# Antibody edits at the surface of a nuclease-domain protein

The starting design is an antibody Fv whose heavy-chain and light-chain loops sit around a short helix of the target, a Phage-Barnase-EndoU-ColicinE5/D-RelE like nuclease 2 domain-containing protein from the Microgenomates group. All structures and binding effects here are computed, not measured.

Target: MLLAKVISKNKVTIRLTHERWYHISSSHLEIDPDDYKSVMNTVANPDIILKGDQGELLAVRKKAGKKVWIVVPYKELGKVDGFVLTAYLTTDSSWLFKKEIIWNRE

Starting design: VH: DVKLVESGGGLVKLGGSLKLSCAASGFTSKYYNESWVRQTPEKRLELVATIFYVENATYHPDTMKGRFTISRDNAKNTLYLQMSSLKSEDTALYYCARMYIRKPMAAEYWGQGTTLTVSS VL: DVVMTQTPLSLPVSLGDPASISCRSSQSQDPYDDVTYLHWYLQKPGQSPKLLIYKVSNRYSGVPDKFSGSGSGTDFTLKISRVEAEDQGVYFCSQMLNSSITFGGGTKLEIK

This is the structural model for those sequences.
């Protein structure tokens, strides 16, 4: 049951389901339960995309004027379909930005 | 504390229609899903429908699709179940249940139930 | 759809003895999910279900510590360390998966 979708930087449709949002909003207390659009905007308009340790992609966006990053792990299933795995906020960029860069803003 | 009270049950003929209500009262956050759950004469519990807090999206199991519609009036703090094309297997005690998203993410509050009997 | 299988269906127990109820799910949670939405309810005679244990092992507010839940994957257990008369009723497990909620068939606990 689809809540939202966006297009990734690789031109892949990335889905967020109601079930997945329920899990994210209940498991990650720092994520605002009303703000799934910020999570999806991070996938569509990231500052950087990193490679995760398990082959997922990590869309990352810095919150304006703050040392806080939104991190959205997602997966692409070929060229036309993908989905959000989870989302979280972090203030500790050192471990995050050691990961392999897949894409960054020009 | 949240209190849920179902109403609207009764005796209905095969193929008939009925609308159930669940009135909620008490202090509450807005971050909850609500469900209709029925208990059959064999005492099995079955999900009938869920309404989610996000965008008021609804879920109906395939066996319920097309016949049952869950809805909510937030101004009246009331959950509804519109039932149509009723069958004998719809005879059950119908509960409303509320699930808050942060804790416990389970059916924390249940009403007393309202009985639907479908006669031939 | 997920199928939840409870055993036993009937559980006669002597007053003061321990009891154990099993719940098996036909599907496990997604590995990227850190949380299993497996819950236990008690329905006493003439009452609506009441939450006992949520997310496998967490006791709900007001639930005595004689109730404990455990398990992972597809196999889950509810234990009662010492059964008393007020513990009689039907115990249900449930799992939330794929937008749906599925209940086990119930275990009727009685003092023999």
């Amino acid at each position: 049951m689809l809540l939202a979708k966006v297009i990734s930087k690789n031109k892949v449709t990335i889905r967020l389901t109601h079930e997945r949002w329920y899990h994210i909003s209940s498991s990650h207390l720092e994520i605002d339960p009303d703000d799934y659009k910020s999570v999806m905007n991070t996938v569509a308009n990231p500052d950087i995309i990193l490679k995760g340790d398990q082959g997922e992609l990590l869309a990352v966006r810095k919150k304006a004027g703050k040392k806080v990053w939104i991190v959205v792990p997602y997966k692409e299933l070929g060229k036309v379909d993908g989905f959000v795995l989870t989302a979280y906020l972090t203030t500790d960029s050192s471990w995050l930005f050691k990961k392999e860069i897949i894409w960054n803003r020009e | 504390d949240v209190k849920l009270v179902e109403s609207g049950g009764g005796l209905v003929k095969l193929g008939g229609s009925l609308k159930l209500s669940c009135a909620a009262s008490g202090f509450t956050s807005k971050y909850y899903n609500e469900s209709w759950v029925r208990q059959t004469p064999e005492k099995r519990l079955e999900l009938v429908a869920t309404i989610f807090y996000v965008e008021n999206a609804t879920y109906h199991p395939d066996t319920m699709k097309g016949r049952f519609t869950i809805s909510r009036d937030n101004a009246k703090n009331t959950l509804y179940l519109q039932m149509s094309s009723l069958k004998s297997e719809d005879t059950a005690l119908y509960y409303c249940a509320r699930m808050y998203i942060r804790k416990p993410m389970a059916a924390e509050y249940w009403g007393q139930g309202t009985t639907l009997t479908v006669s031939s | 759809d997920v199928v939840m299988t409870q055993t036993p269906l009937s559980l006669p127990v002597s007053l003061g003895d321990p009891a154990s109820i099993s719940c098996r799910s036909s599907q496990s949670q997604d590995p990227y999910d850190d949380v299993t939405y497996l819950h236990w309810y008690l329905q006493k005679p003439g009452q609506s279900p009441k939450l006992l244990i949520y997310k496998v092992s967490n006791r709900y507010s007001g639930v005595p510590d004689k109730f404990s839940g455990s398990g992972s994957g597809t196999d889950f257990t509810l234990k009662i360390s010492r059964v008393e008369a007020e513990d009689q009723g039907v115990y249900f497990c449930s799992q939330m998966l794929n937008s749906s909620i599925t209940f086990g068939g119930g275990t009727k606990l009685e003092i023999k």

Numbering is sequential along each chain. Heavy-chain Lys30, Tyr31 and Tyr53 meet the target's Pro33–Asp34 loop, while heavy-chain Ile101, Arg102 and Met105 lie along the neighboring helix and loop. Light-chain Asp33 forms a salt bridge with target Arg20. Each design is built from the best so far, called the reference.

## Heavy-chain Y100S and light-chain Y32L

In the Y100S/Y32L variant, predicted recognition of the target is far poorer than in the reference. No reliable pose emerges. Light-chain Tyr32 rests on target Leu85 in the reference, whereas heavy-chain Tyr100 has no consistent target contact but may support CDR-H3. Either ring could matter.

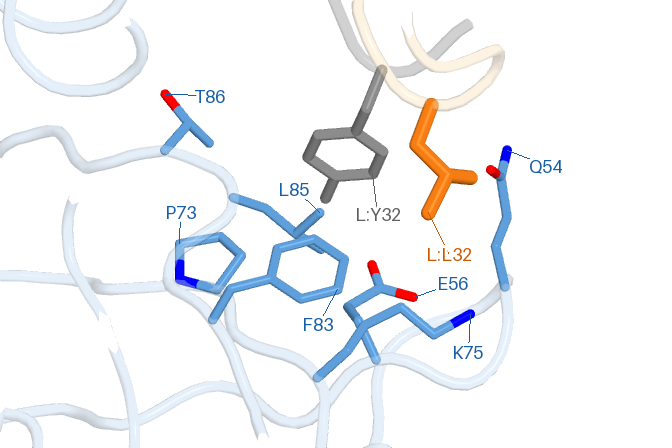
Light-chain Y32L near target Glu56, Pro73 and Leu85, with the old side chain gray, the new one orange and target residues blue. Each close-up shows one of several predicted models, with close polar atoms joined by dashes; the text follows the consensus of the predictions, so the two can differ.

## Heavy-chain Y31W and M105A

The Y31W/M105A variant is predicted to be much the stronger binder and becomes the reference. In CDR-H1, Trp31 retains tyrosine's packing on target Pro33 and Asp34 and its hydrogen bond to Asp34. In CDR-H3, Ala105 replaces methionine's packing on target Tyr22 and Ser26 with a backbone hydrogen bond to Tyr22. Heavy-chain Val54 also reaches target Trp21. A broader ring and a closer backbone approach are both plausible causes.

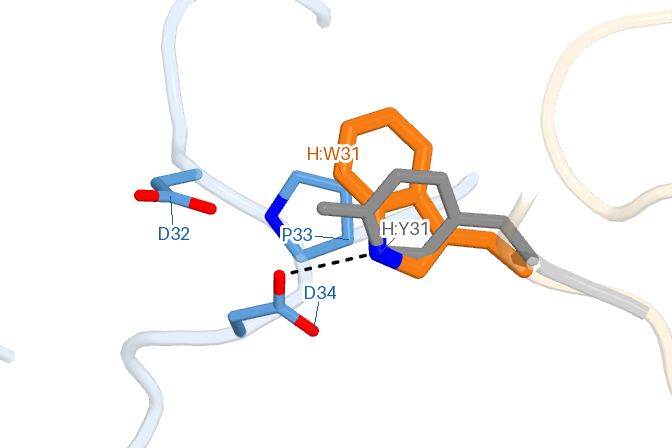
Heavy-chain Y31W beside target Asp32, Pro33 and Asp34.

## Light-chain D34T

D34T leaves predicted binding essentially as it was and is not kept. This CDR-L1 position grazes target His23 as aspartate and Ser27 as threonine, suggesting that its charge contributes little.

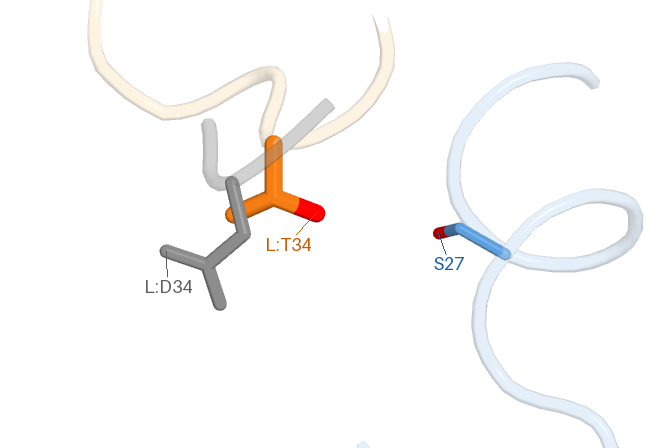
Light-chain D34T beside target Ser27.

## Light-chain V35S and Y37V

V35S with Y37V probably leaves the antibody binding far less tightly. In CDR-L1, Tyr37 packs against target Tyr22 and hydrogen-bonds to His23, Ser26 and Ser27; valine, short and without a hydroxyl, only rests on His23. Ser35 gains a hydrogen bond to target Ser27. Losing the tyrosine is the likelier cause, although the edits are not separated.

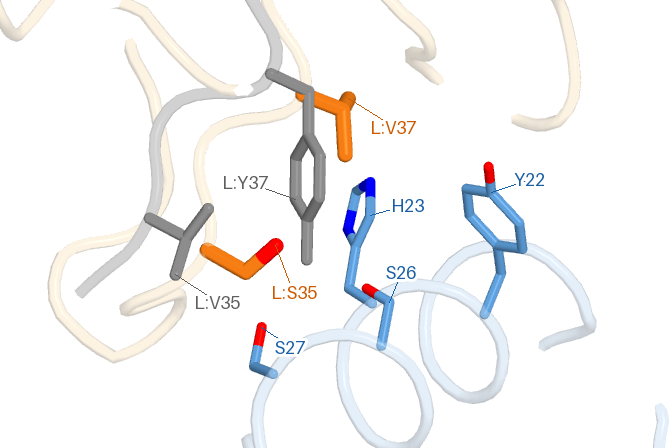
Light-chain Y37V and V35S beside target Tyr22, His23, Ser26 and Ser27.

## Heavy-chain N33Y and light-chain N98S

Once N33Y and N98S are in the sequence, expected affinity is far lower, and the complex has no dependable pose. Heavy-chain Asn33 only brushes target Tyr22, and light-chain Asn98 only brushes Glu19. Such faint contacts do not explain the loss, though a bulky tyrosine might crowd the interface.

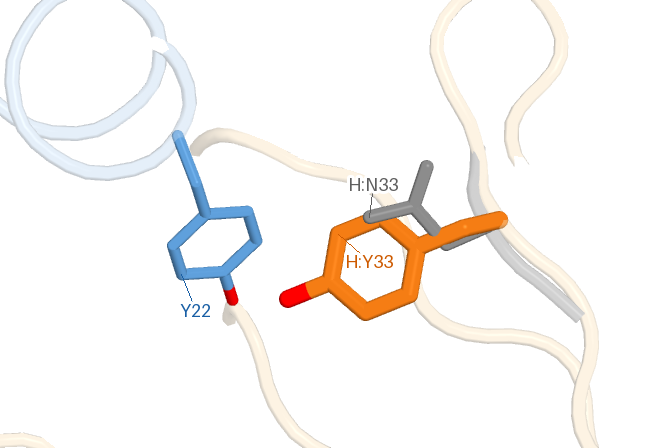
Heavy-chain N33Y, laid onto the reference pose, beside target Tyr22.

## Heavy-chain Y59H and R102K

The Y59H/R102K variant is predicted to bind far worse. In CDR-H2, His59 loses tyrosine's packing on target Met1. In CDR-H3, Lys102 preserves arginine's hydrogen bonds to the backbone of target Ser25 and Ile31 and adds His28 and Leu29, but no longer packs on Ser26. Extra hydrogen bonds do not ensure a better design, and either edit may be responsible.

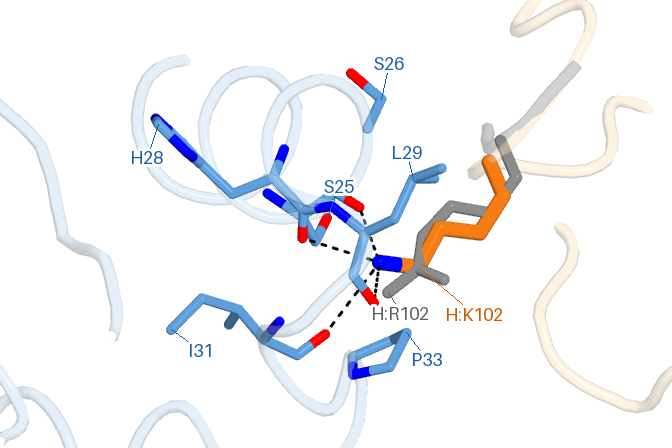
Heavy-chain R102K among target Ser25, Ser26, His28, Leu29, Ile31 and Pro33.

## Light-chain S99A

In the S99A variant, predicted recognition is about equal to that of the reference, which stands. Ser99 in CDR-L3 now only skims target Glu19, and alanine skims Glu19 and Met1. The hydroxyl appears dispensable.

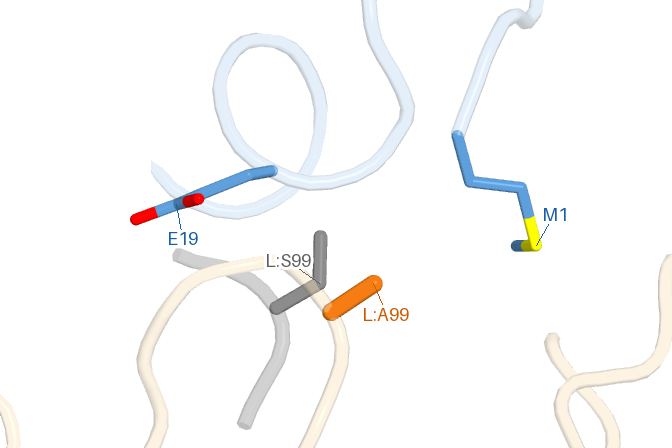
Light-chain S99A near target Met1 and Glu19.

## Heavy-chain A57V and R102H

The A57V/R102H variant is modelled as much the weaker binder. It finds no convincing pose. Valine adds branching where Ala57 sits against target His18, while histidine is shorter than Arg102 and mostly uncharged. Crowding or lost backbone hydrogen bonds could each account for the result.

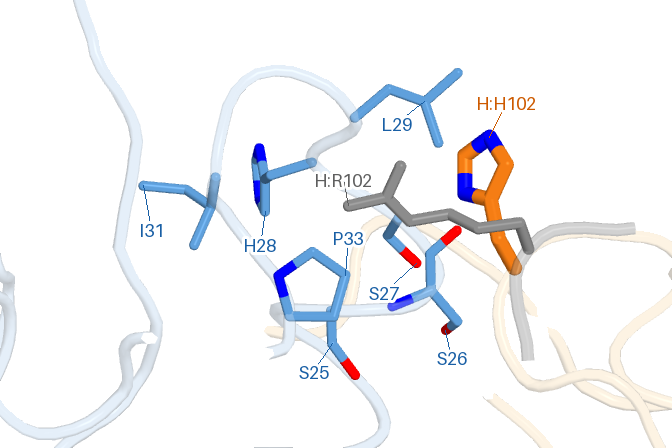
Heavy-chain R102H, laid onto the reference pose, near target Ser25, Leu29, Ile31 and Pro33.

## Heavy-chain T58Y and light-chain M96I

T58Y and M96I together reduce predicted binding. Heavy-chain residue 58 stays at the fringe of target Met1, and light-chain residue 96 still packs on Tyr22. Elsewhere, heavy-chain Val54 and Tyr59 lose their packing on target Trp21 and Met1, so the cost may be indirect.

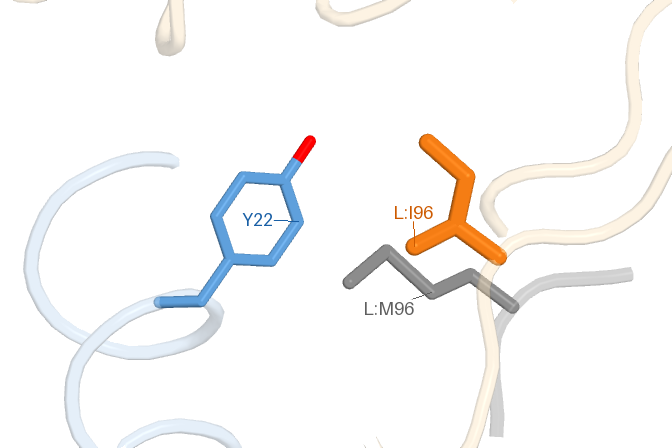
Light-chain M96I beside target Tyr22.

## Heavy-chain Y53I and light-chain Y32S

Y53I with Y32S probably leaves binding far weaker, with no settled pose. In the reference, heavy-chain Tyr53 hydrogen-bonds to target Trp21 and the Pro33 backbone. Light-chain Tyr32 lies across target Gln54, Glu56, Pro73, Leu85 and Thr86, hydrogen-bonding to Glu56. Neither replacement offers both a ring and a far-reaching hydroxyl, but their separate costs are unknown.

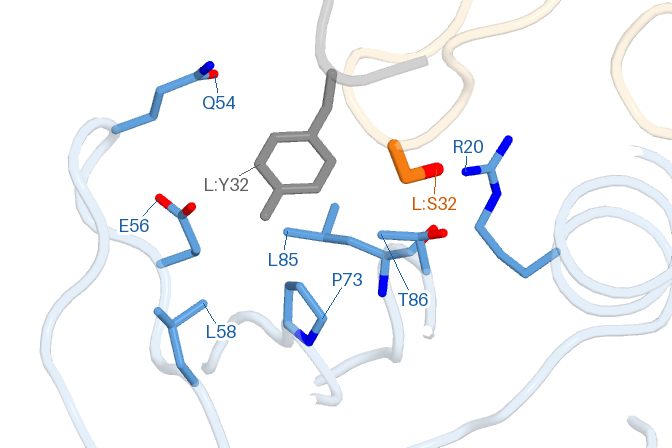
Light-chain Y32S, laid onto the reference pose, near target Gln54, Glu56, Pro73 and Leu85.

## Heavy-chain R102N

With R102N alone, expected affinity is far lower. No reliable pose remains. Arg102 reaches the target backbone at Ser25 and Ile31, near the end of the helix, where exposed carbonyls suit a positive donor. Asparagine, like histidine, probably lacks the reach and charge; the lysine variant holds a pose but also fares poorly.

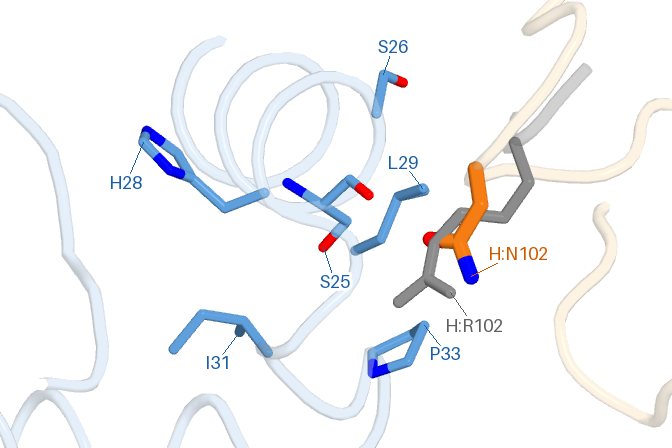
Heavy-chain R102N near target Ser25, Ser26, Leu29, Ile31 and Pro33.

## Heavy-chain Y59F and light-chain D33L

The Y59F/D33L variant is predicted to bind better and becomes the reference. Heavy-chain Phe59 keeps the packing on target Met1 without a hydroxyl. Light-chain Leu33 trades the salt bridge for packing on target Arg20 and still contacts His23, while light-chain Asp30 comes against Arg20. Nonpolar contact may outweigh an exposed ion pair, though neither edit is isolated.

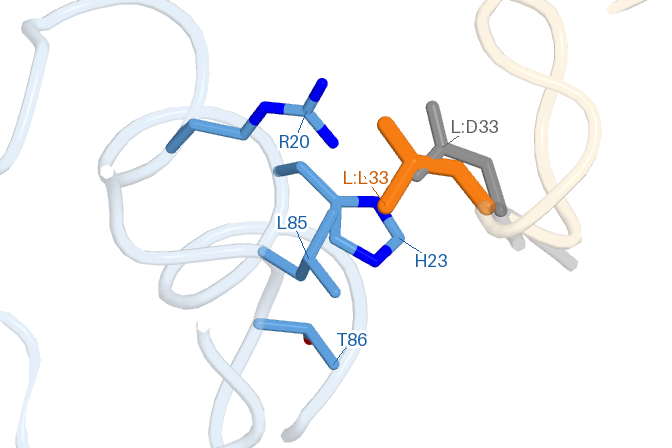
Light-chain D33L beside target Arg20 and His23.

## Heavy-chain A57G

In the A57G variant, predicted recognition is poorer than in the reference. Alanine packs on target His18, whereas glycine merely grazes His18 and Met1. Removing the methyl group probably leaves a gap and may loosen CDR-H2.

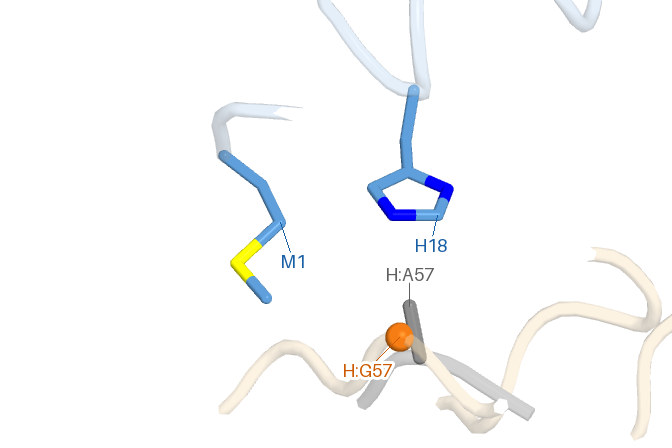
Heavy-chain A57G near target Met1 and His18.

## Heavy-chain I101M

The I101M variant is predicted to be much the weaker binder. Ile101 packs on target Tyr22, Ser25 and Pro33, but methionine retains only Tyr22. Neighboring heavy-chain Arg102 also loses packing on target Ser25 and Ser26. The branched side chain seems to fill this site and steady CDR-H3 better than a flexible one.

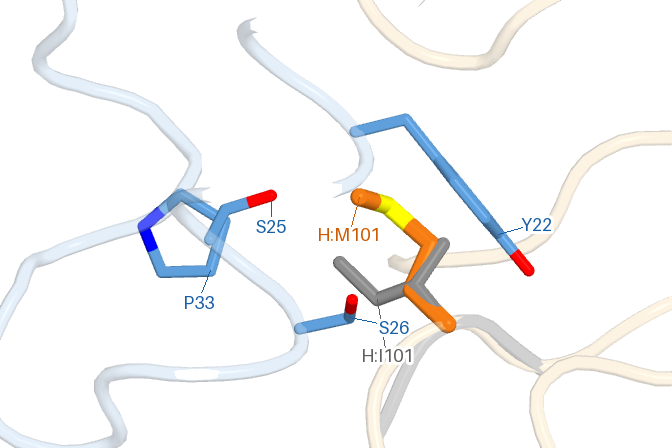
Heavy-chain I101M among target Tyr22, Ser25, Ser26 and Pro33.

## Light-chain S99L

S99L boosts predicted binding and is kept. Leucine packs on target Met1, His18 and Glu19, which serine scarcely reaches. Some heavy-chain packing is lost, including Phe59 on target Met1. Since alanine makes little difference here, the gain probably comes from added nonpolar bulk.

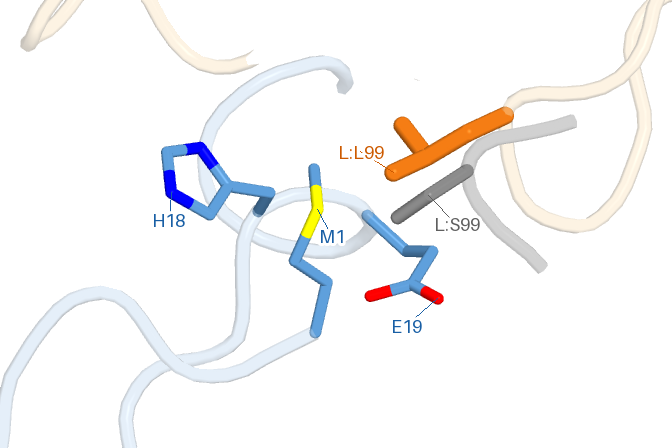
Light-chain S99L beside target Met1, His18 and Glu19.

## The resulting design

The best design carries heavy-chain Y31W, Y59F and M105A with light-chain D33L and S99L. It is predicted to bind far better than the starting design, with a confidently modelled interface.

Final design: VH: DVKLVESGGGLVKLGGSLKLSCAASGFTSKWYNESWVRQTPEKRLELVATIFYVENATFHPDTMKGRFTISRDNAKNTLYLQMSSLKSEDTALYYCARMYIRKPAAAEYWGQGTTLTVSS VL: DVVMTQTPLSLPVSLGDPASISCRSSQSQDPYLDVTYLHWYLQKPGQSPKLLIYKVSNRYSGVPDKFSGSGSGTDFTLKISRVEAEDQGVYFCSQMLNLSITFGGGTKLEIK

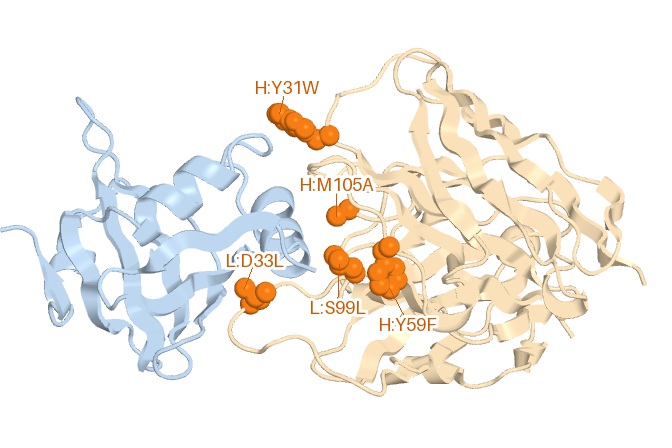
The final complex, with the target pale blue, the antibody pale orange and side chains that differ from the start as orange spheres.

## What the target favors

The predictions favor close packing around the target's His18–Ser27 helix and the following loop. Single edits support a long, positive heavy-chain Arg102 against the target backbone, branched heavy-chain Ile101 at Ser25 and Pro33, small heavy-chain Ala57 at His18, and a larger nonpolar light-chain Leu99 at Met1, His18 and Glu19.

Paired edits suggest, less firmly, keeping aromatic hydrogen-bond donors: heavy-chain Trp31 and Tyr53 around target Pro33, light-chain Tyr32 at Glu56, and light-chain Tyr37 at Ser26 and Ser27. They also favor a small heavy-chain residue 105 near target Tyr22 and a nonpolar light-chain residue 33 at His23, with light-chain Asp30 supplying the salt bridge to Arg20 in the final model.

The predictions disfavor shortening heavy-chain Arg102, placing methionine at heavy-chain 101 or glycine at heavy-chain 57, and replacing the interface tyrosines with smaller, nonaromatic residues.